Designing a minibinder for a Gillisia lipocalin-like protein

How does a small helical protein grip a surface made mostly of loops, where greasy side chains sit among charged ones and exposed backbone? Covering the nonpolar parts is generally favorable, but any polar group buried along the way loses its water and needs a new partner. That is the problem posed by this site on a lipocalin-like protein from Gillisia.

The target sequence is: MKKTLLILVILASFYSCTKDADDAAKTIDYTGEWELVKMTGSFAGSETTGSDMDWQETYLIKEDETFTKTRVRGDSTSTVSGTYTFTNDGLLDETAGVVIYIEFLHNSKNVLIGNCYSNRSTEYLYFNSKNEMKSTWEACDGPGLKYLNRK

The starting binder, 73 residues long, is: SLLRIRREMEKELVPKYPEEFKGGGFFKSLVKLYKTDPRVREIYERFKRENPHEFKEFEEVFLEFLKEYEASQ

Backbone model:
């Protein structure tokens, strides 16, 4: 389908039923700073927050389709960058409350990448309906990571 | 997708192997069962047949865990 979407209103009727959540997610502005606020492990009560987390971390999602990721671990601060895209191609998971997925493609392989695919320079996260960003790394026995937007 | 396949397989396997999936990560338990139980191998192969595109990413992750498990034996 062509999406020559102008500010002209009417295209909503043209494509009104492509999974309304997906369409809403594509119009939501996810740009800004997303701060890691919680880590969870495999066990109940294994949650950590703030300075108790093994590291502190932010994604800066920019309007030009680039991002930076900054991690503070102990006295070390590392910053990496790349590009991002949104996707929801058959990935909607109603149980997890997924609204849309975001894929962060790093400019090069680096130690800040948390993913399920050790030979890829991509990270795969999602946004839910509570304005939280979460990592999919936990799907392959990795840590649970939750981010909130910093106004 | 990795998440969808993982969740569907978890829904089928965990009720059948509740003790084996306690306390650990899903993939670590799956690899162990795959190696020791032919019924789990059949379920795995059925998911692969039924999801020829989406299973590719799931299998990529599974094979990394399998390789690690075999190296530890």

All structures and outcomes here come from computation and may not reflect real binding. Each design adds mutations to the current lead, the best binder so far, and is compared with it.

Q: Does R7K+K28Y leave binding increased, decreased or unchanged?

A: About unchanged, by prediction. In the binder's first helix, Arg7 only grazes the target's Asp93 and Thr95, and lysine grazes just Asp93. In helix 3, position 28 hydrogen bonds to the target's Asp141 through its backbone, which tyrosine can do as well as lysine. The starting design remains the current lead.

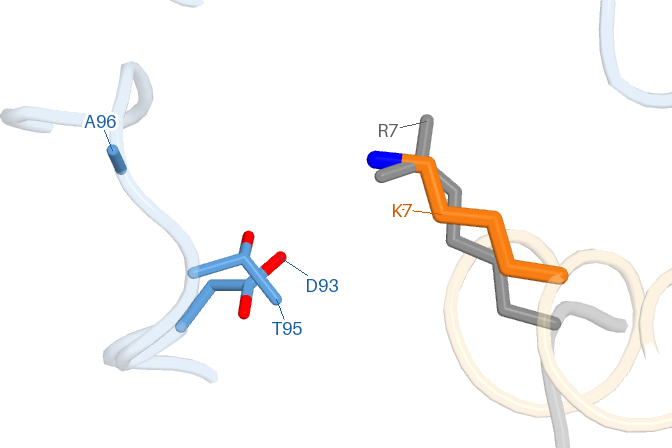
R7K beside target residues Asp93, Thr95 and Ala96, with the old side chain gray, the new one orange and the target's residues blue. These views use one predicted model apiece and draw its polar contacts as dashes; the discussion ignores those that don't recur across predictions.

Q: Is E57I+V61F better, worse or the same as the current lead?

A: Worse, the prediction says. In binder helix 5, Glu57 hydrogen bonds to the target's Tyr117 and pairs with its Arg120, while Val61 rests against its Cys116 and Tyr117. The variant cannot be placed reliably, so lost polar bonds and crowding by phenylalanine are only possible explanations.

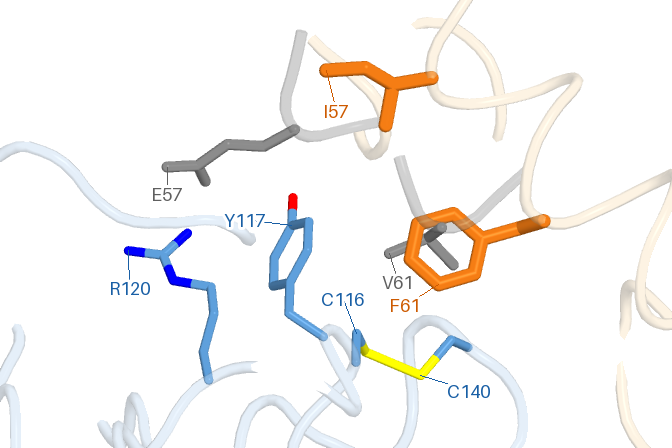
V61F and E57I with target residues Cys116, Tyr117, Arg120 and Cys140.

Q: Could G25R+E57Y+V61Y give the binder a tighter hold?

A: No, a looser hold is expected. Arginine replaces a loop glycine near the target's Asp141, and both positions facing its Tyr117 become tyrosines. No dependable bound structure emerges. A ring at binder position 61 is common to this setback and the previous one, hinting that space there is limited.

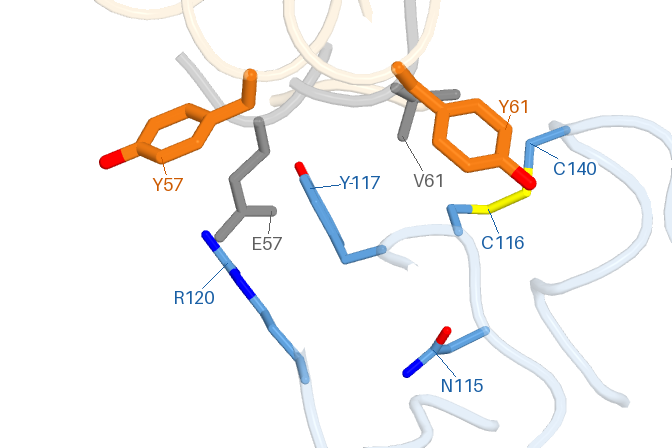
V61Y and E57Y near target residues Cys116, Tyr117 and Arg120.

Q: Does E57Y+F65Y hold on to the target more tightly?

A: Seemingly not; its modelled grip stays similar. Tyr57 gives up glutamate's bonds and merely brushes the target's Tyr117, suggesting that those bonds are dispensable. Further along helix 5, Tyr65 keeps phenylalanine's contact with the target's Asp141 but loses Cys140, whose backbone gains a hydrogen bond from binder Arg6.

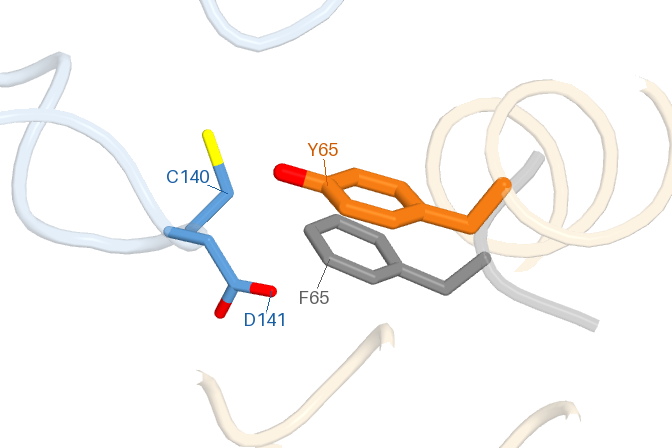
F65Y beside the target's Cys140 and Asp141.

Q: Is binding increased, decreased or unchanged by S1F+L2K+F27N?

A: Predicted binding is essentially unchanged, although the binder shifts. Phe1 takes over the target's Cys116 and Ala139 from Leu2, while Lys2 forms a salt bridge with the target's Asp89. In helix 3, Asn27 trades ring contacts for hydrogen bonds to the target's Ala139 and Asp141. Contacts lost by binder Glu60 and Val61 may cancel these gains.

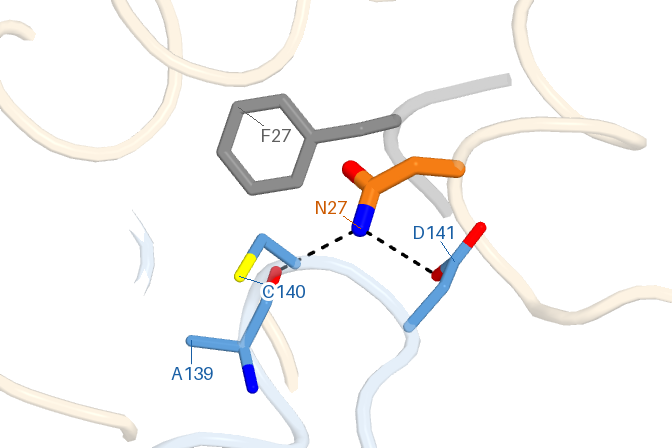
F27N with target residues Ala139, Cys140 and Asp141.

Q: Does L3N+E57Y+F65L come out better, worse or the same?

A: Worse in the computation, with no trustworthy placement. Binder Leu3 had lain against the target's Thr136 and Ala139, and Phe65 against its Cys140 and Asp141. E57Y was tolerated alongside F65Y, so suspicion falls on the polar Asn3 or the smaller Leu65, though neither is tested alone.

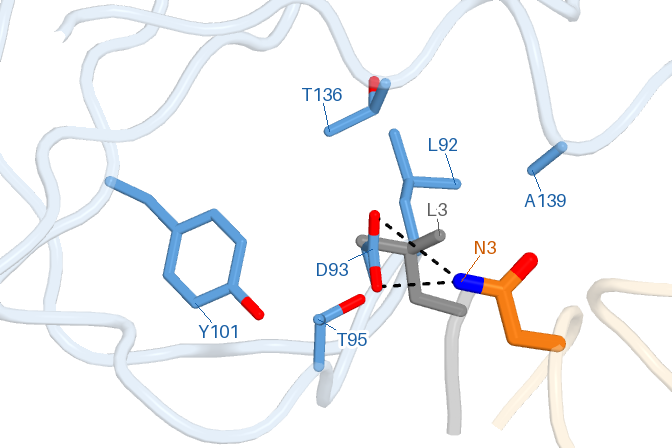
L3N among target residues including Leu92, Thr136 and Ala139.

Q: Could L3M+E57N tighten the binder's hold?

A: Yes, a tighter hold is predicted. Met3 keeps leucine's contact with the target's Ala139, exchanges Thr136 for Leu92, and makes a backbone-to-backbone hydrogen bond with Leu91. A flexible, unbranched side chain may let the helix settle against that loop. Asn57 gives up the target's Tyr117 and Arg120 and touches its Leu91. Both mutations enter the current lead.

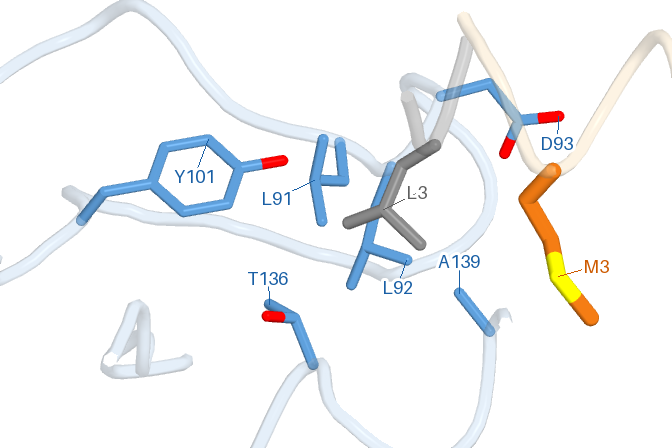
L3M with target residues including Leu91, Leu92, Thr136 and Ala139.

Q: Does R7K+G25F+V61P grip the target more tightly?

A: Seemingly yes, and by a large predicted margin. Phe25 lays a ring against the target's Ser42 and Asp141, where glycine offered almost nothing. Lys7 keeps the salt bridge to target Asp93 and the hydrogen bond to Thr95 that arginine makes in the current lead, and also nestles against Asp93.

Pro61 covers the same target residues as valine, Cys116 and Tyr117. Meanwhile binder Leu2 regains Cys116, and the backbone of binder Asn57 bonds to Tyr117. Proline often disturbs helices, but here it may adjust the local shape usefully. The credit cannot be divided, and all three mutations carry forward.

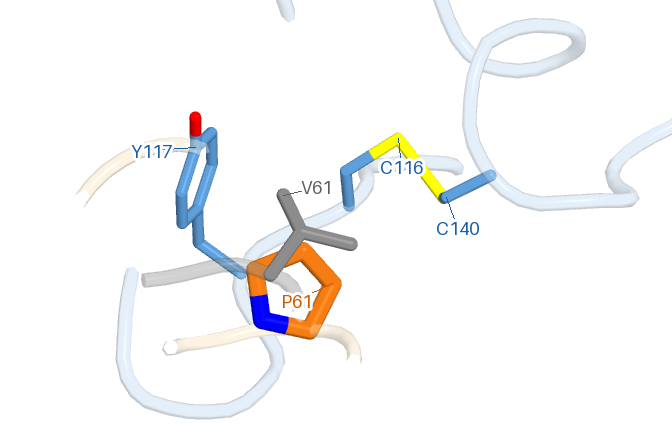
V61P beside the target's Cys116, Tyr117 and Cys140.

Q: With K7P+N57Y, is binding increased, decreased or unchanged?

A: Decreased, as modelled. Tyr57 preserves the backbone bond to the target's Tyr117, but Pro7 loses lysine's links to its Asp93 and Thr95. Binder Met3 also leaves the target's Leu91, Leu92 and Ala139. Proline has neither a charge nor a backbone NH, so it plausibly removes an anchor and unsettles helix 1.

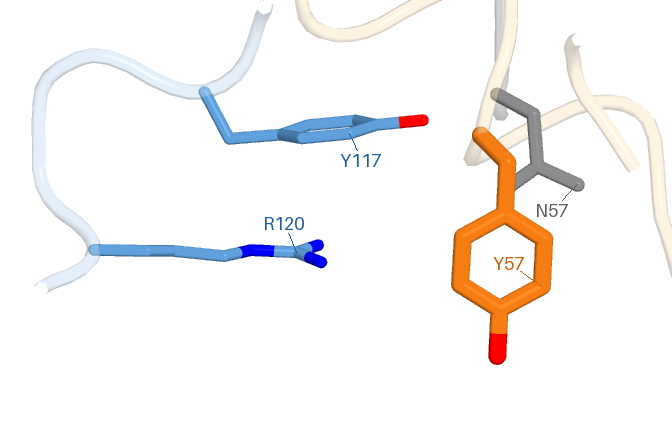
N57Y with the target's Tyr117 and Arg120.

Q: Is K28R+K56P better, worse or the same for binding?

A: Better, by prediction. Arg28 retains lysine's backbone hydrogen bond to the target's Asp141, then adds a salt bridge and a bond to that residue's backbone. Arginine's broad, charged tip is well suited to engaging several oxygens. Position 56, in helix 5, makes no lasting target contact either way, though proline could contribute indirectly. This pair joins the current lead.

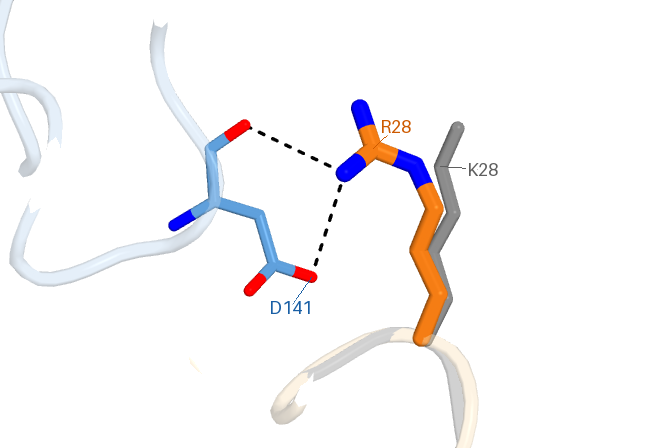
K28R beside the target's Asp141.

Q: Could L2N+K22Y+E64L produce a tighter hold?

A: No, a much looser hold is expected, and the bound arrangement becomes uncertain. Asparagine replaces the greasy Leu2 that covers the target's Cys116 and Ala139, and leucine cannot reproduce Glu64's hydrogen bond to its Ser118. Either loss could matter. Lys22, in binder helix 2, had only skimmed the target's Phe43.

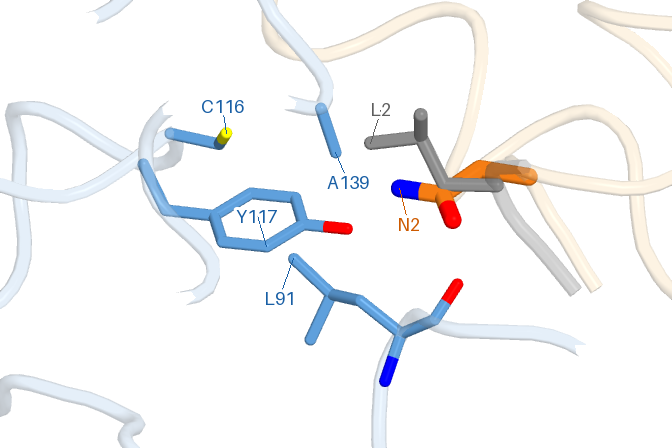
L2N, with the variant laid onto the earlier design's pose, near target residues Leu91, Cys116, Tyr117 and Ala139.

Q: Does M3R+G23Q+P61M hold on more tightly?

A: Seemingly not; its computed grip loosens sharply. Arg3 brings a charge to where methionine met the target's nonpolar Leu92 and Ala139. Gln23 replaces a flexible loop glycine whose backbone bonds to the target's Ser42, and Met61 is much longer than proline. Without a reliable structure, all three remain suspects.

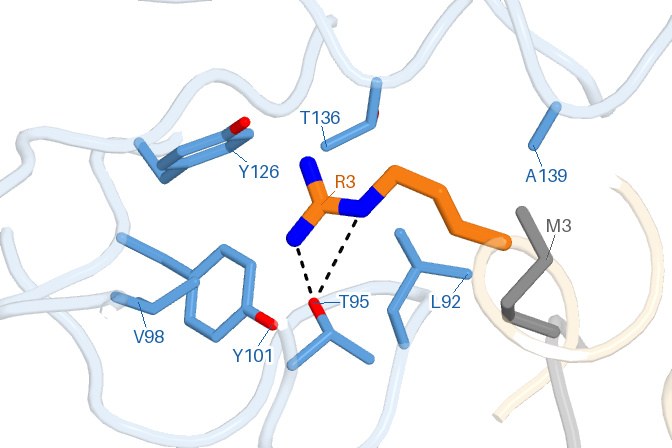
M3R among target residues including Leu92, Tyr101, Thr136 and Ala139.

Q: Does S1E+E60A increase binding, decrease it or leave it unchanged?

A: It decreases predicted binding. In helix 5, Ala60 still touches the target's Tyr117 but loses glutamate's salt bridge with its Arg120. The binder's first residue stays at the fringe, near target Gly90 and Leu91, so the missing charge pair is the likelier cause.

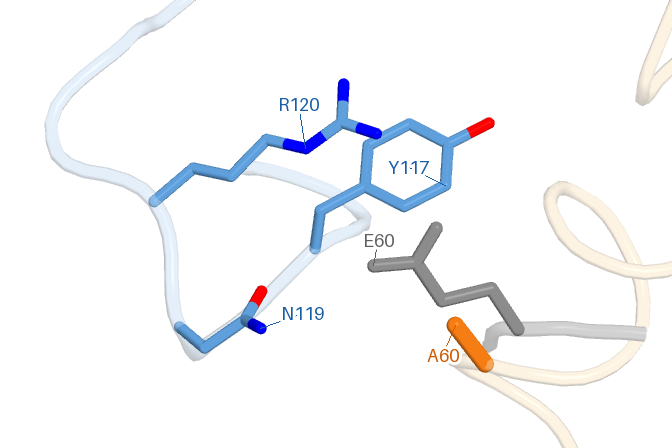
E60A with target residues Tyr117, Asn119 and Arg120.

Q: Is F26L+F27Q+F65M better, worse or the same as the current lead?

A: Far worse in the prediction. Leu26 touches the target's Asp141 but loses the backbone bond to it. Gln27 keeps its own backbone bond yet no longer leans on Asp141, and Met65 hardly reaches that residue or neighboring Cys140. Binder Lys7 also loses its salt bridge. Together, the three rings may brace the binder as well as cover the target.

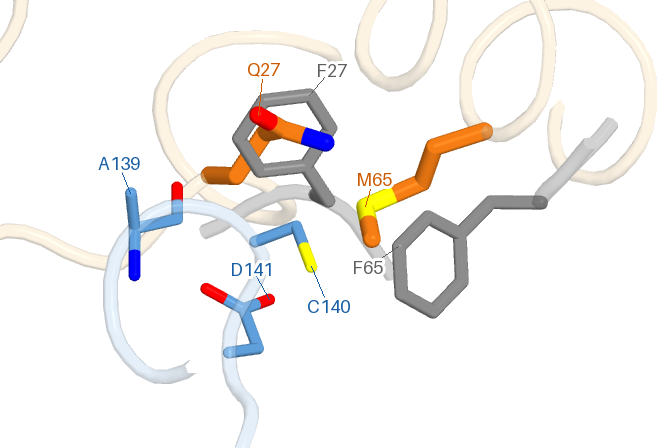
F27Q and F65M beside the target's Ala139, Cys140 and Asp141.

Q: Could K7R+K22Y+F27M strengthen the hold?

A: No, the modelled hold is looser. Arg7 keeps the salt bridge to the target's Asp93 but loses the close fit and the bond to Thr95, and Tyr22 finds no steady partner. Met27 preserves phenylalanine's contacts. Binder Met3 slips off the target's Leu91, Leu92 and Ala139, so the trouble may lie in helix 1.

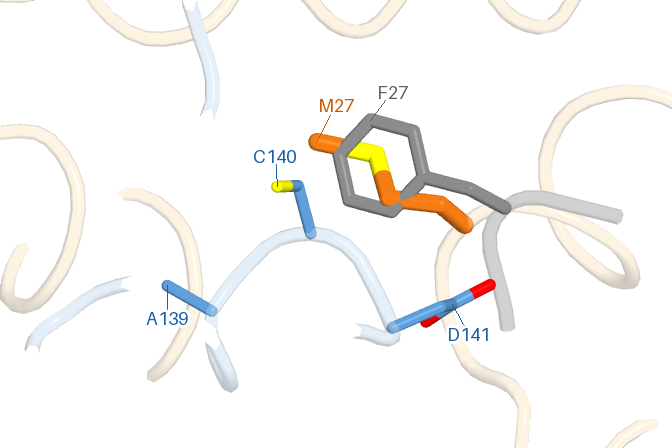
F27M with target residues Ala139, Cys140 and Asp141.

Q: Does S1W+R6Y cling more tightly?

A: Seemingly not; its predicted grip is far weaker. Trp1 reaches the target's Tyr101 and Tyr124, which serine did not. Tyr6 rests on the target's Ala139 but forfeits arginine's hydrogen bonds to the backbone there and at Glu138. Binder Met3 is displaced again, suggesting that extra aromatic contact does not repay disturbing helix 1.

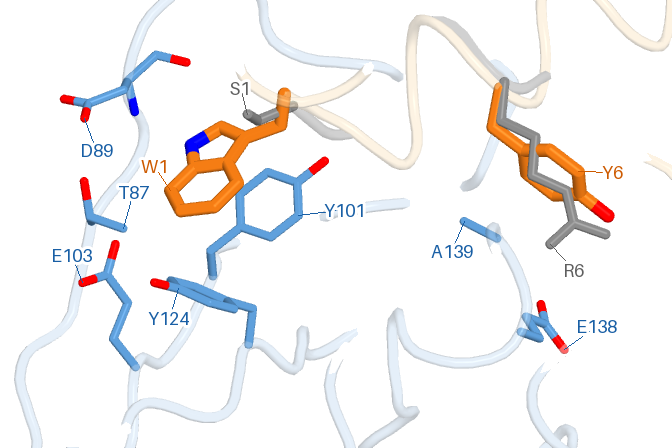
S1W and R6Y, with the old binder laid onto the new pose, near target residues including Tyr101, Tyr124, Glu138 and Ala139.

Q: Is binding increased, decreased or unchanged with L2H+E64N?

A: Greatly decreased, by computation, with no convincing bound structure. Histidine is a more polar cover for the target's Cys116 and Ala139, and asparagine may be too short to reach its Ser118. Binder positions 2 and 64 again change together, so their effects remain entangled.

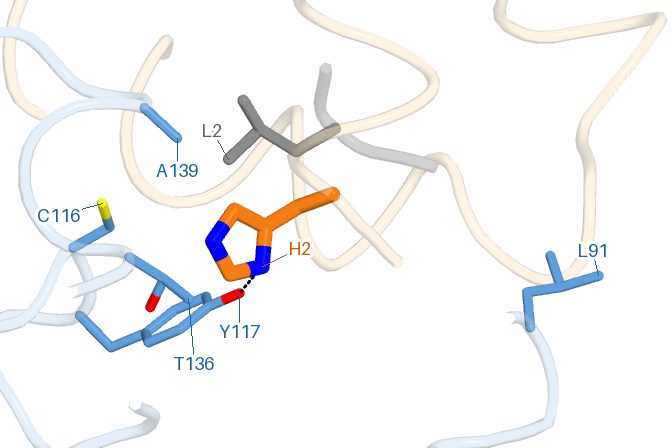
L2H among target residues including Cys116, Tyr117 and Ala139.

Q: Does K7R+F26Y fare better, worse or the same?

A: Worse, as predicted. Arg7 retains the polar bonds to the target's Asp93 and Thr95 but fits less snugly. Tyr26 loses its backbone bond to the target's Asp141 and settles against that residue and Ser42, while binder Phe25 loses both. The neighboring rings may be competing for one patch.

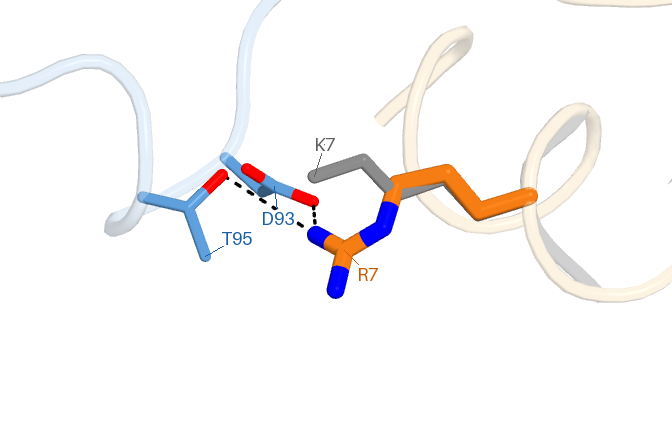
K7R beside the target's Asp93 and Thr95.

Q: Could P61I+E64Y give a tighter hold?

A: No, a far looser one is predicted. Ile61 adds the target's Cys140 to proline's contacts, and Tyr64 touches its Ser118 without glutamate's hydrogen bond. Elsewhere, binder Asn57 loses its bond to target Tyr117, and binder Leu2 parts from target Ala139. The added bulk appears to cost more than it brings.

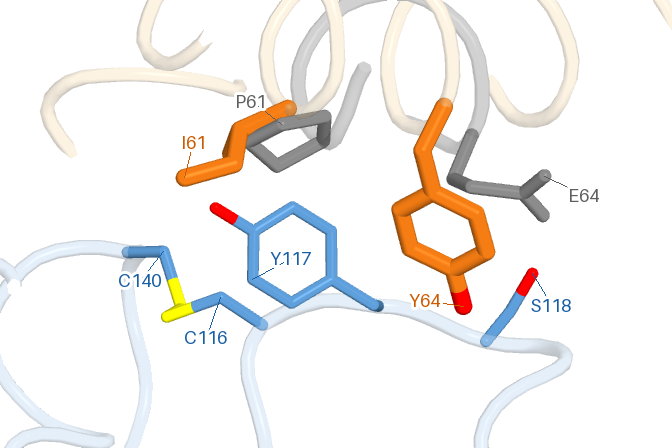
P61I and E64Y with target residues Cys116, Tyr117, Ser118 and Cys140.

The best design overall is therefore L3M+R7K+G25F+K28R+K56P+E57N+V61P. It is predicted to bind far better than the start, with a confidently modelled interface.

Its sequence is: SLMRIRKEMEKELVPKYPEEFKGGFFFRSLVKLYKTDPRVREIYERFKRENPHEFPNFEEPFLEFLKEYEASQ

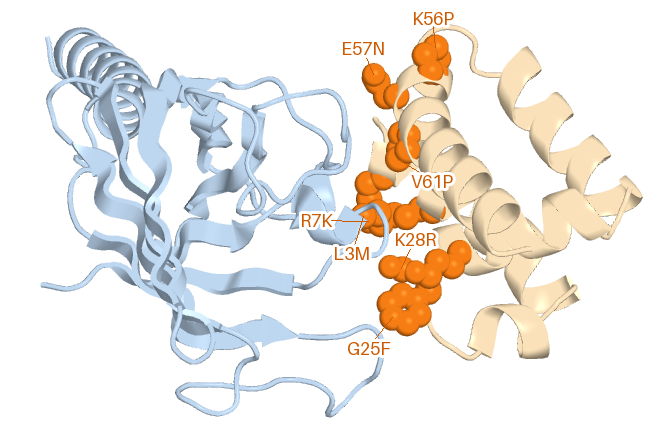
The whole final complex, with the target pale blue, the binder pale orange and side chains that differ from the start as orange spheres.

What does this target want from a binder? Because the mutations came in groups, preferences at single positions are inferences. On helix 1, the predictions favor nonpolar Leu2 and Met3 against the target's Cys116, Ala139 and Leu92, with Met3's backbone bonded to target Leu91. Next come positive hydrogen bond donors: Arg6 for the target's backbone at Glu138 and Ala139, and Lys7 for its Asp93 and Thr95.

Around the target's Asp141, they favor rings at binder positions 25, 27 and 65, backbone hydrogen bonds from positions 26 to 28, and arginine at 28 to meet the charge, with Gly23 bonding to the target's Ser42 nearby. On helix 5, they favor a compact Pro61 against the target's Cys116 and Tyr117, a backbone bond from position 57 to that tyrosine, and glutamates at 60 and 64 for the target's Arg120 and Ser118.

The predictions discourage larger side chains at binder position 61, polar or charged ones at 3, proline at 7, and stripping several rings from around the target's Asp141 at once. They also disfavor a polar residue at 2, tolerated only when Phe1 covered its patch. Once the polar bonds are in place, designs that trade them for added bulk consistently fare worse in the modelling.